# Shaping a nanobody against a bacterial NIPSNAP domain protein

A protein surface that mixes charged and aromatic side chains poses a double problem. A binder gains by covering nonpolar atoms, but any charge it buries along the way needs a partner to replace the water it loses. Our target, a bacterial NIPSNAP domain-containing protein, presents such a mixture across helices, strands and loops.

Target sequence: MFYELRQYKIIDGKMEAFVELMETEIIPFQVGKGMVITGSFRGQDDSTTYVWMRRFNSEAEREQLYAAVYESDEWKTSFAPRVGELMDREGINVQRIVPTPRSVTQ

Starting nanobody (VHH): EVQLVESGGGLVQPGGSLTLSCAASGFTFSKSWMAWYRQAPGKKRELVAAIYDNGVTEYMDSVKGRFTISRDNAKNSVYLQMNSLRAEDTAVYYCARIDWRSDRILSWGQGTLVTVSS

Computed backbone of the complex, before any changes:
């Protein structure tokens, strides 16, 4: 079991549009495929930082869910181009993290 | 060893046209997402256009209707047709490979200079 901590750099002036896309379309789509999304955040002082988290039980589960989402025709035609117009791909940072023993998030 | 080799850059007058080419090797080209980026002096590198493995495309707003990205899987090549060129299109243009799973840039070419000058 692990989390992906995902940090994106959003193109200047496009954070509101990006959050709307994530909250109303992308997150529901990914949850509908079986992804567990545990947080979605924007920078308080940095208007370009977006951070979100996904939880996976195993690498095998992550691979299955990634295929179900990112290899889908809906992702490629409806979401990937729209994300690409709003987010700077050079600014993506992803870390795998696990809860510490007393973390409230498990 | 992944290689992305750009060509076709040069000096052109405003309103002119150029075609950029990128020859790719060292990976499964037909399943890859490919893109053109550009960097003008003193500016941050920015996406110009991308083309997915299924042929879906994306463009930055300022080039829509003027630039066309295309791919030829038999030649392992991606192209950028640039029409109605403007002075603000002056930049080094880079071919890039995008990881479809993470949406990150995996590889960059060396760049080809496009100068639009009257």
């Amino acid at each position: 079991m692990f989390y992906e901590l995902r940090q994106y750099k959003i193109i200047d002036g496009k954070m509101e549009a990006f959050v709307e896309l994530m909250e109303t379309e992308i997150i529901p789509f990914q949850v509908g495929k079986g992804m567990v999304i545990t947080g979605s955040f924007r920078g308080q002082d940095d208007s370009t930082t977006y951070v979100w988290m996904r939880r996976f039980n195993s690498e095998a589960e992550r691979e299955q869910l990634y295929a179900a989402v990112y290899e889908s025709d809906e992702w490629k035609t409806s979401f990937a181009p729209r994300v690409g117009e709003l987010m700077d791909r050079e600014g993506i940072n992803v870390q795998r993290i696990v809860p510490t023993p007393r973390s409230v998030t498990q | 060893e992944v290689q992305l080799v750009e060509s076709g850059g040069g000096l052109v007058q405003p309103g002119g046209s150029l075609t950029l080419s990128c020859a790719a090797s060292g990976f499964t080209f037909s399943k890859s997402w490919m893109a053109w980026y550009r960097q003008a002096p003193g500016k941050k590198r920015e996406l110009v256009a991308a083309i997915y493995d299924n042929g879906v495309t994306e463009y930055m707003d300022s080039v829509k209707g003027r630039f066309t990205i295309s791919r030829d899987n038999a030649k392992n090549s991606v192209y950028l047709q640039m029409n109605s060129l403007r002075a603000e299109d002056t930049a080094v243009y880079y071919c890039a490979r995008i990881d479809w799973r993470s949406d990150r840039i995996l590889s960059w070419g060396q760049g080809t200079l496009v100068t639009v000058s009257s």

All structures and effects here come from computation, and none from experiment. Numbering is sequential along each chain, with no antibody scheme. Substitutions are always in the binder, and each mutant is compared with the parent sequence, the best design up to that point. The starting nanobody has no reliably modelled position on the target.

## D53M, E58S, I98T and S102T

Together, D53M, E58S, I98T and S102T are predicted to weaken binding. They remove two negative charges from the binder's CDR2 loop and put two threonines in CDR3. Neither design can be placed with confidence, so contacts offer no explanation. The starting sequence remains the parent.

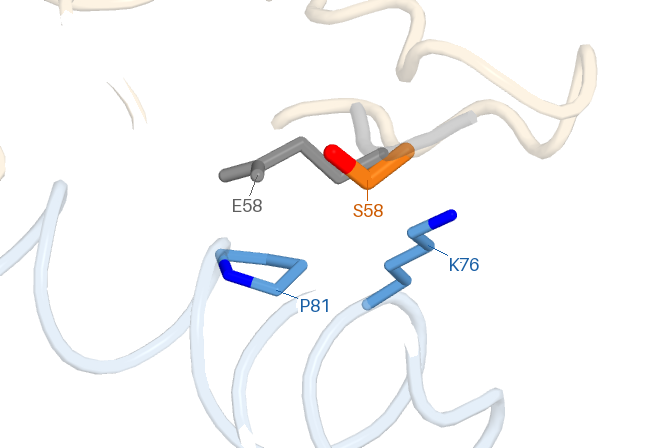
E58S near target K76 and P81, with the old binder laid onto the new pose, the old side chain gray, the new one orange and target residues blue. Each close-up shows one of several predicted models, with close polar atoms joined by dashes; the description keeps to bonds found in a majority of the models.

## W100Y

W100Y, in CDR3, is predicted to strengthen binding. The nanobody now takes a defined pose, with its Y100 lying against target Y70 and E71 and hydrogen bonding to the latter. Tyrosine keeps an aromatic face and adds a hydroxyl, which plausibly suits a ring beside a carboxylate, although we have no dependable tryptophan contacts for comparison. This mutant becomes the parent sequence.

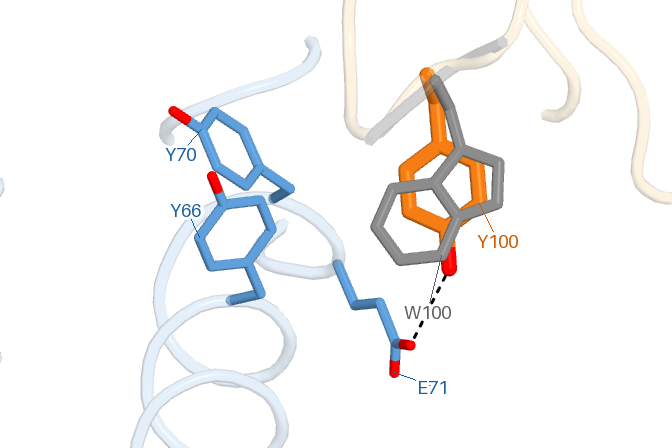
W100Y beside target Y66, Y70 and E71.

## Y52F, I98Y, R101Y and I105R

With Y52F, I98Y, R101Y and I105R, predicted binding is greatly reduced, and the pose becomes uncertain. In the parent, binder Y52 hydrogen bonds to the backbone of target A80, and binder R101 forms a salt bridge with target E63. Their replacements cannot make these bonds. Binder I98 and I105 both rest against target R89, so I105R may also bring like charges together. No single cause is isolated, and the parent stays.

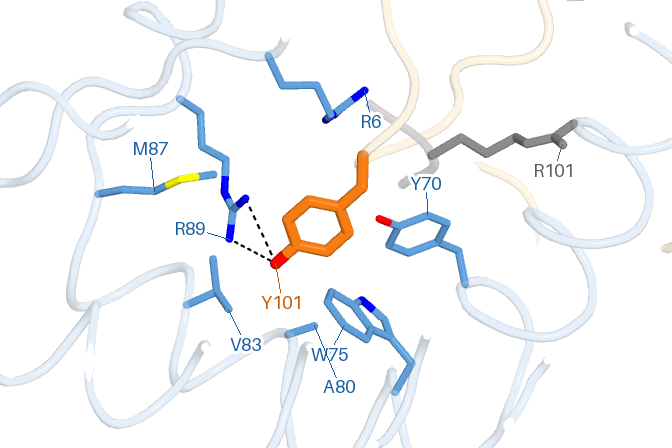
R101Y with target residues including R6, Y70, W75 and R89.

## Y52L, D103E, R104Q and I105T

The mutant carrying Y52L, D103E, R104Q and I105T is inferior by the score and is set aside. Leucine lacks the hydroxyl of binder Y52. The other substitutions alter the binder's D103, which pairs with target R89, its R104, which lies on target I92, and its I105, also against target R89. Without a trustworthy new pose, we cannot tell which contacts survive.

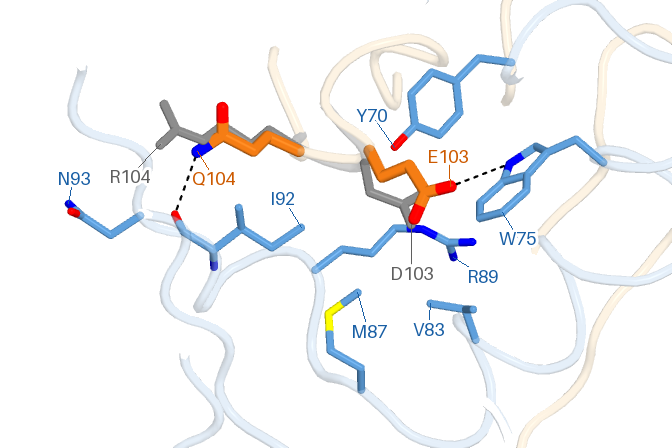
D103E and R104Q with target residues including M87, R89 and I92.

## D53G and R101E

D53G with R101E is computed to be strongly unfavorable, leaving no settled pose. The parent pairs binder D53 with target K76 and binder R101 with target E63. Glycine deletes the first charge and glutamate reverses the second, so lost attraction and new repulsion are likely contributors. Neither substitution is kept.

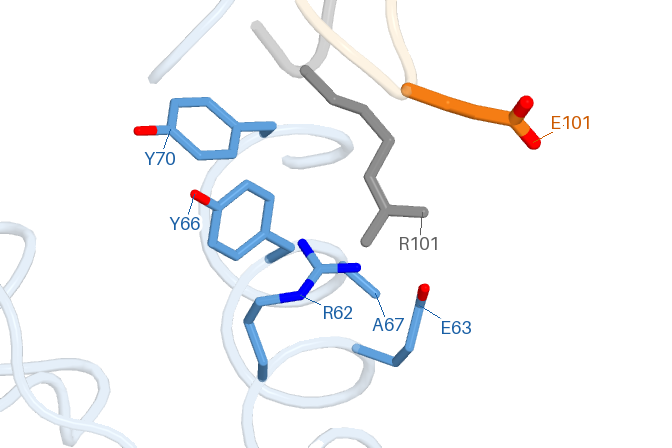
R101E near target R62, E63 and Y66, with the mutant laid onto the earlier design's pose.

## R104G

R104G alone is predicted to bind far worse. Binder R104 leans on target I92, a reminder that arginine offers a hydrocarbon stem as well as a charge. Glycine removes that surface and frees the backbone, and the nanobody can no longer be placed reliably. This version of CDR3 may depend on the side chain for support, and the parent retains it.

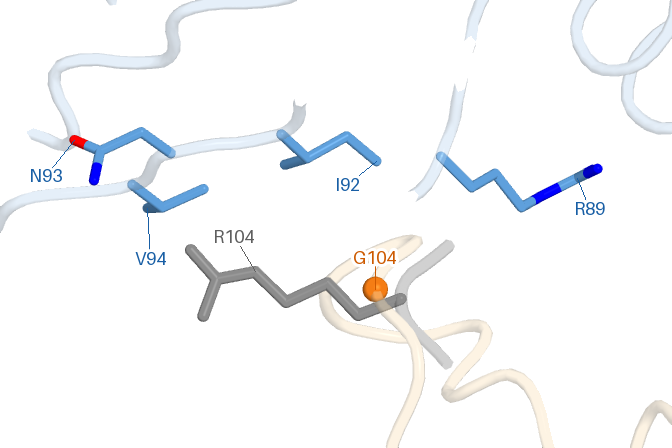
R104G near target R89, I92, N93 and V94.

## Y52T

Y52T is predicted to weaken binding sharply. The binder's tyrosine covers target A80 and P81 in a helical stretch and bonds to the backbone there. Threonine also has a hydroxyl but is probably too short to do the same job. The mutant's pose is unresolved, and the parent stands.

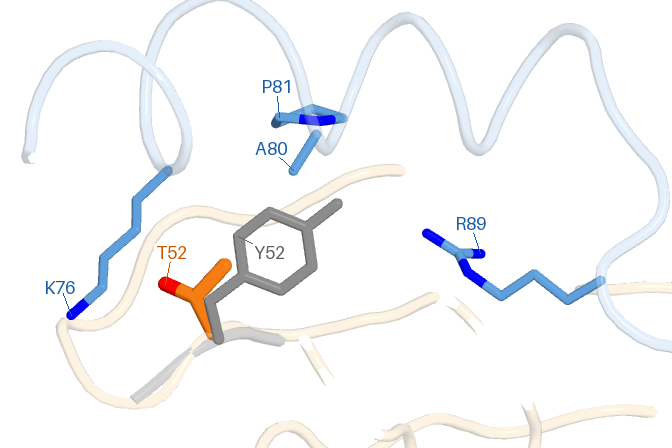
Y52T beside target K76, A80, P81 and R89.

## T57P and E58N

Predicted binding is reduced by T57P with E58N. Binder E58 touches target P81, G84 and E85 and forms a salt bridge with target R89. Asparagine keeps only the contact with target P81, adding a hydrogen bond to its backbone. Proline makes no lasting contact, and binder V56 also leaves target P81, perhaps because proline reshapes CDR2. The pair is discarded.

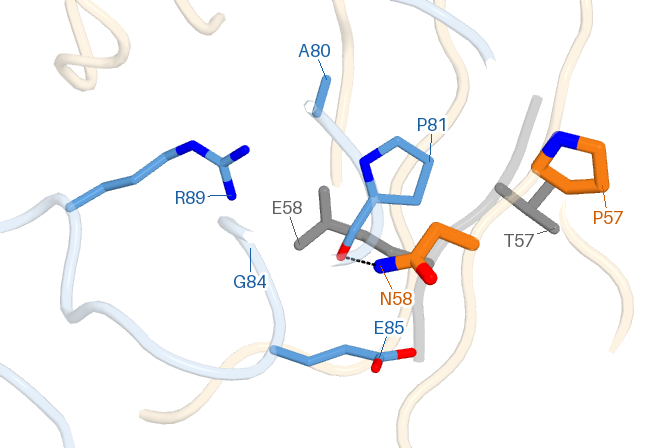
E58N and T57P near target P81, G84, E85 and R89.

## W33Y

W33Y, in CDR1, is computed to be unfavorable. Tryptophan sits against target A80, whereas the smaller tyrosine only grazes target K76 and A80. Salt bridges from binder K64 to target E85 and from binder R101 to target E63 also disappear, suggesting that in this parent the change shifts how the nanobody sits. The parent is unchanged.

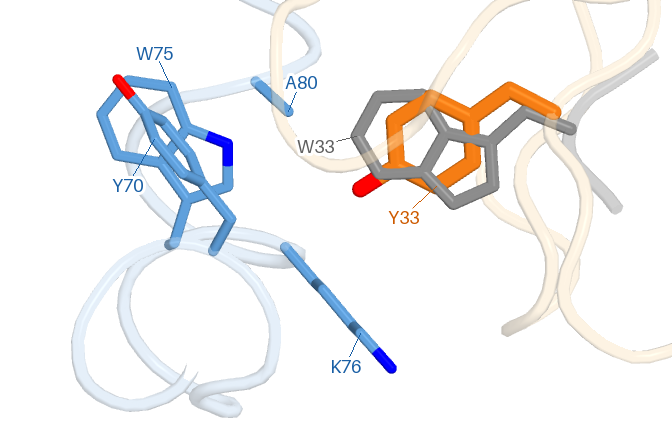
W33Y among target Y70, W75, K76 and A80.

## N54L and E58N

N54L with E58N is superior by the score. Binder L54 keeps the contact with target K76 and extends to target T77, plausibly covering the carbon atoms of these polar residues. Binder N58 again trades its salt bridge for a bond to the backbone of target P81, this time still touching target E85. Binder W33 and D53 also close in on target K76.

These gains apparently outweigh the loss of bonds from binder Y52 and R101. Since E58N also appears in an unfavorable pair, its companion seems to matter, but neither substitution is tested alone. Both enter the parent sequence.

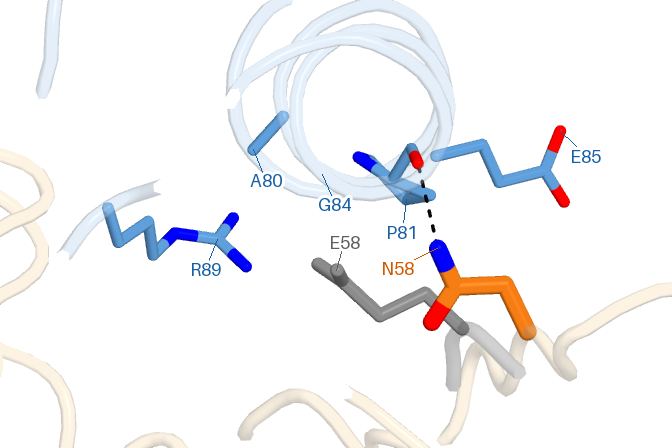
E58N beside target A80, P81, G84, E85 and R89.

## W33Y, Y100V, S102D and R104G

The combination W33Y, Y100V, S102D and R104G is predicted to bind better and becomes the parent sequence. Three large side chains shrink: binder Y33 keeps only target A80, binder V100 skims target Y70 and W75, and binder G104 hardly meets the target.

In exchange, CDR3 builds a polar network. Binder D102 takes over the salt bridge to target R89 from binder D103, which now pairs with target R6. Binder R101 and D102 make backbone hydrogen bonds to that same strand residue, and binder R101 regains target E63, though close to the positive target R62.

Notice that W33Y and R104G are each unfavorable alone in an earlier parent. Smaller side chains may let the loop settle around the new aspartate, but the credit belongs to the set.

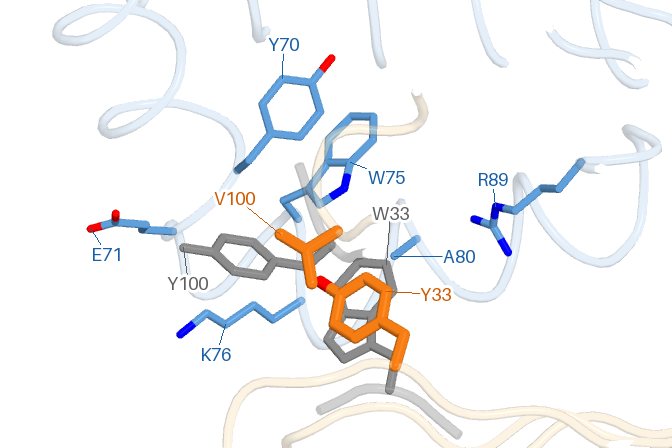
W33Y and Y100V with target residues including Y70, W75, K76 and A80.

## Y52T, V100Y, D103Q and G104K

Y52T, V100Y, D103Q and G104K are jointly predicted to weaken binding. Binder Y100 recovers target Y70 and E71, and binder K104 reaches target I92. However, binder T52 loses the tyrosine's bonds to target A80 and R89. Binder D102 switches from target R89 to target R6, leaving neutral binder Q103 to bond with the former, and the backbone bonds to target R6 vanish. The added packing apparently does not compensate, so the parent stays.

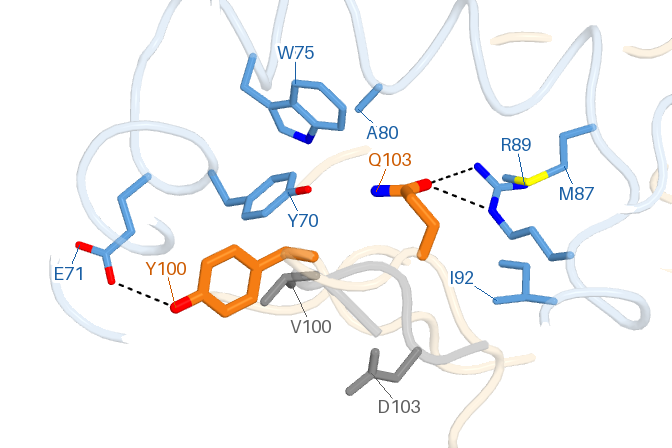
D103Q and V100Y near target Y70, E71 and R89, with the old binder laid onto the new pose.

## Y52K and R101N

Y52K with R101N is far inferior by the score and is dropped. No reliable pose emerges, so we reason from the parent. Lysine would put a positive charge where binder Y52 bonds to target R89. Asparagine lacks the charge and reach with which binder R101 pairs with target E63 and lies along target Y66 and Y70.

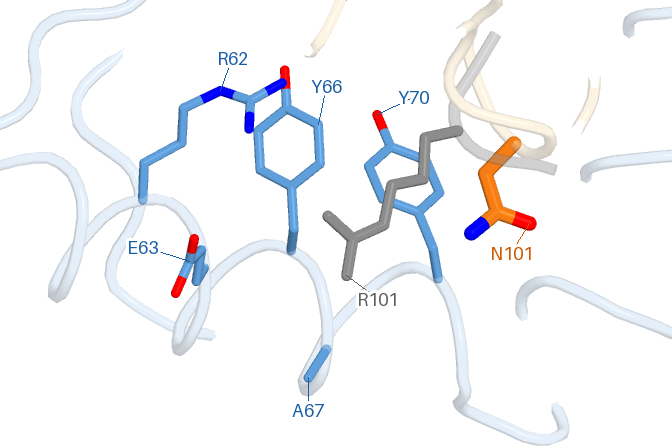
R101N near target R62, E63, Y66 and Y70.

## Y52T, V56T, R101Y and D103E

With Y52T, V56T, R101Y and D103E, predicted binding is essentially unchanged. Binder T52 makes little contact, but binder T56 spans target T77 and P81. Binder Y101 preserves the backbone bond to target R6 and the packing against target Y66 and Y70, adding a hydrogen bond to target E71. Binder E103 still pairs with target R6, and binder D61 and K64 gain salt bridges to target K14 and E85. These gains may offset the loss of binder Y52, but the parent is not displaced.

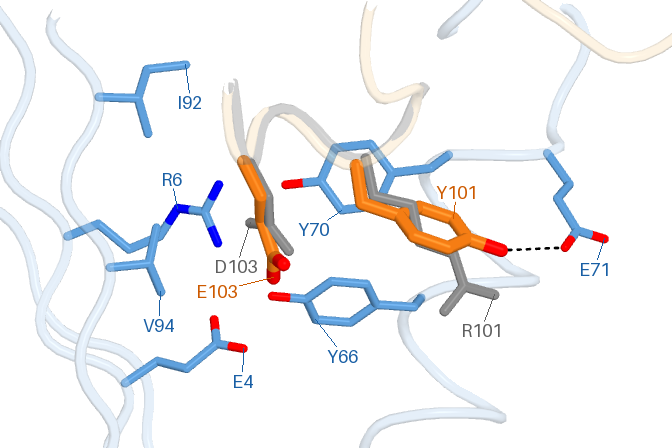
R101Y and D103E with target residues including E4, R6, Y66, Y70 and E71.

## D103E

D103E alone is computed to be about neutral. The longer side chain exchanges a salt bridge with target R6 for one with target R62, while approaching the negative target E4. Either acid seems acceptable here, and the parent keeps aspartate.

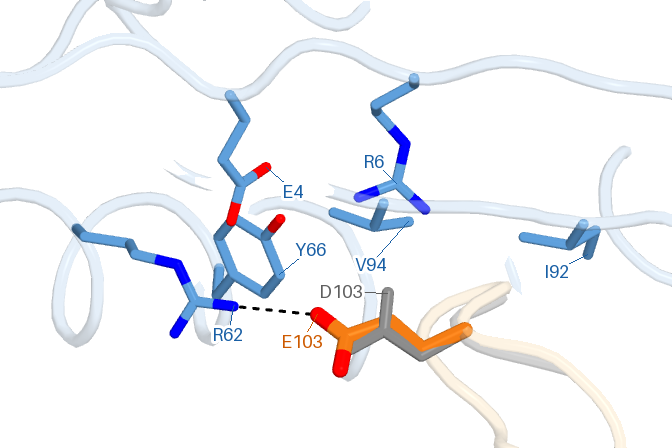
D103E near target E4, R6 and R62.

## Y52T, N58E, D103E and G104T

The mutant with Y52T, N58E, D103E and G104T is predicted to bind much worse and is not carried forward. Binder E58 and E103 both pair with target R89, while binder D102 loses it. Binder T104 meets target I92, but binder R101 loses its backbone bond to target R6, and the bonds of binder Y52 are gone. New salt bridges appear to be a poor exchange for the existing network.

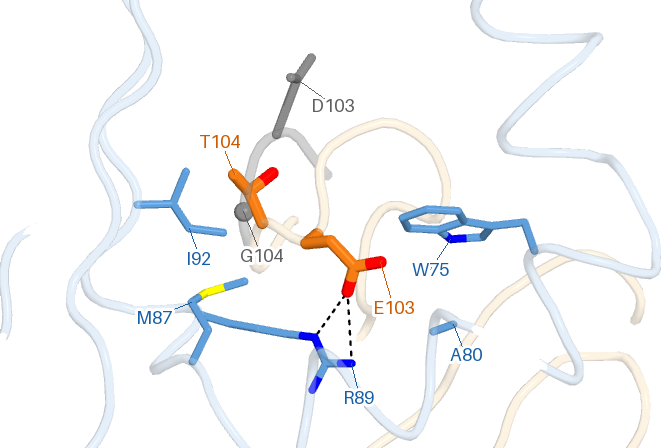
D103E and G104T near target M87, R89 and I92, with the old binder laid onto the new pose.

## Y52T and V100Y

Y52T with V100Y reduces predicted binding. Binder Y100 gains contact with target Y70, but binder T52 only brushes target K76 and P81, and the backbone bonds from binder R101 and D102 to target R6 are lost. The larger ring may pull CDR3 off the strand, although its effect is not separated from that of Y52T. The parent stands.

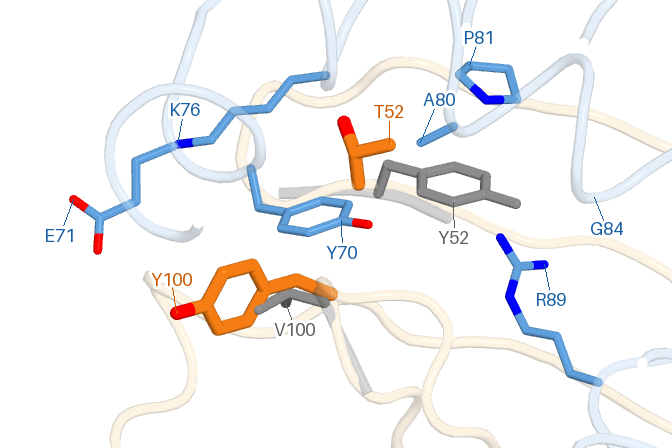
Y52T and V100Y with target residues including Y70, K76, A80 and P81.

## D53S, N58S, V100Y and D103F

D53S, N58S, V100Y and D103F together are computed to be unfavorable. The serines give up the salt bridge to target K76 and the bond to the backbone of target P81. Binder F103 finds a nonpolar patch at target W75, A80 and V83, yet CDR3 loses its backbone bonds to target R6 and its salt bridge to target R89. The hydrophobic gain seems insufficient, and the parent is kept.

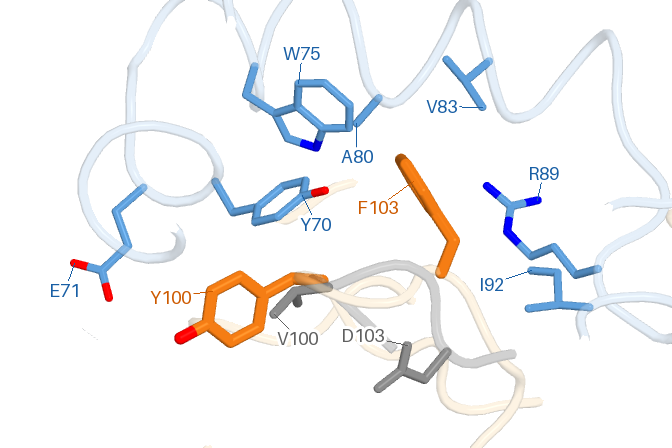
D103F and V100Y near target Y70, W75, A80 and V83, with the old binder laid onto the new pose.

## The resulting design and what this target asks for

The best design carries W33Y, N54L, E58N, W100V, S102D and R104G. It is predicted to bind far better than the start, with a confidently modelled interface.

Final sequence: EVQLVESGGGLVQPGGSLTLSCAASGFTFSKSYMAWYRQAPGKKRELVAAIYDLGVTNYMDSVKGRFTISRDNAKNSVYLQMNSLRAEDTAVYYCARIDVRDDGILSWGQGTLVTVSS

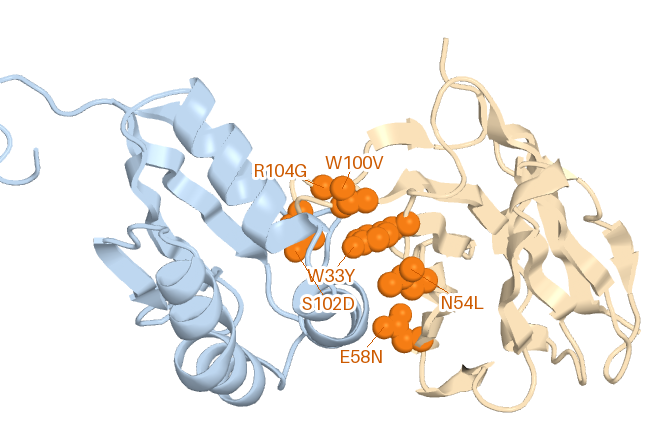
The final complex, with the target pale blue, the binder pale orange and side chains that differ from the start as orange spheres.

The predictions favor a CDR2 that follows the target's helical surface from K76 to E85. In the binder, this means tyrosine at 52 for packing and hydrogen bonding, an acid at 53 facing target K76, nonpolar surface at 54 and 56, and asparagine at 58 for the target backbone. Binder Y33 adds cover over target A80.

In CDR3, they favor a long side chain at 101 along target Y66 and Y70, aspartate at 102 for target R89, either acid at 103, and backbone bonds to target R6. Small residues at binder positions 100 and 104 accompany this arrangement. Binder I98 and I105 supply nonpolar contact with target R89, while the binder's framework residues Y37, R45 and W108 gather around target E90.

The predictions generally disfavor shortening binder Y52, as well as combinations that strip the charge from binder D53, put a short or acidic residue at 101, or add CDR3 bulk at the cost of the bonds to target R6 and R89. These preferences depend on context, so a substitution that is unfavorable alone can still belong to a favorable set.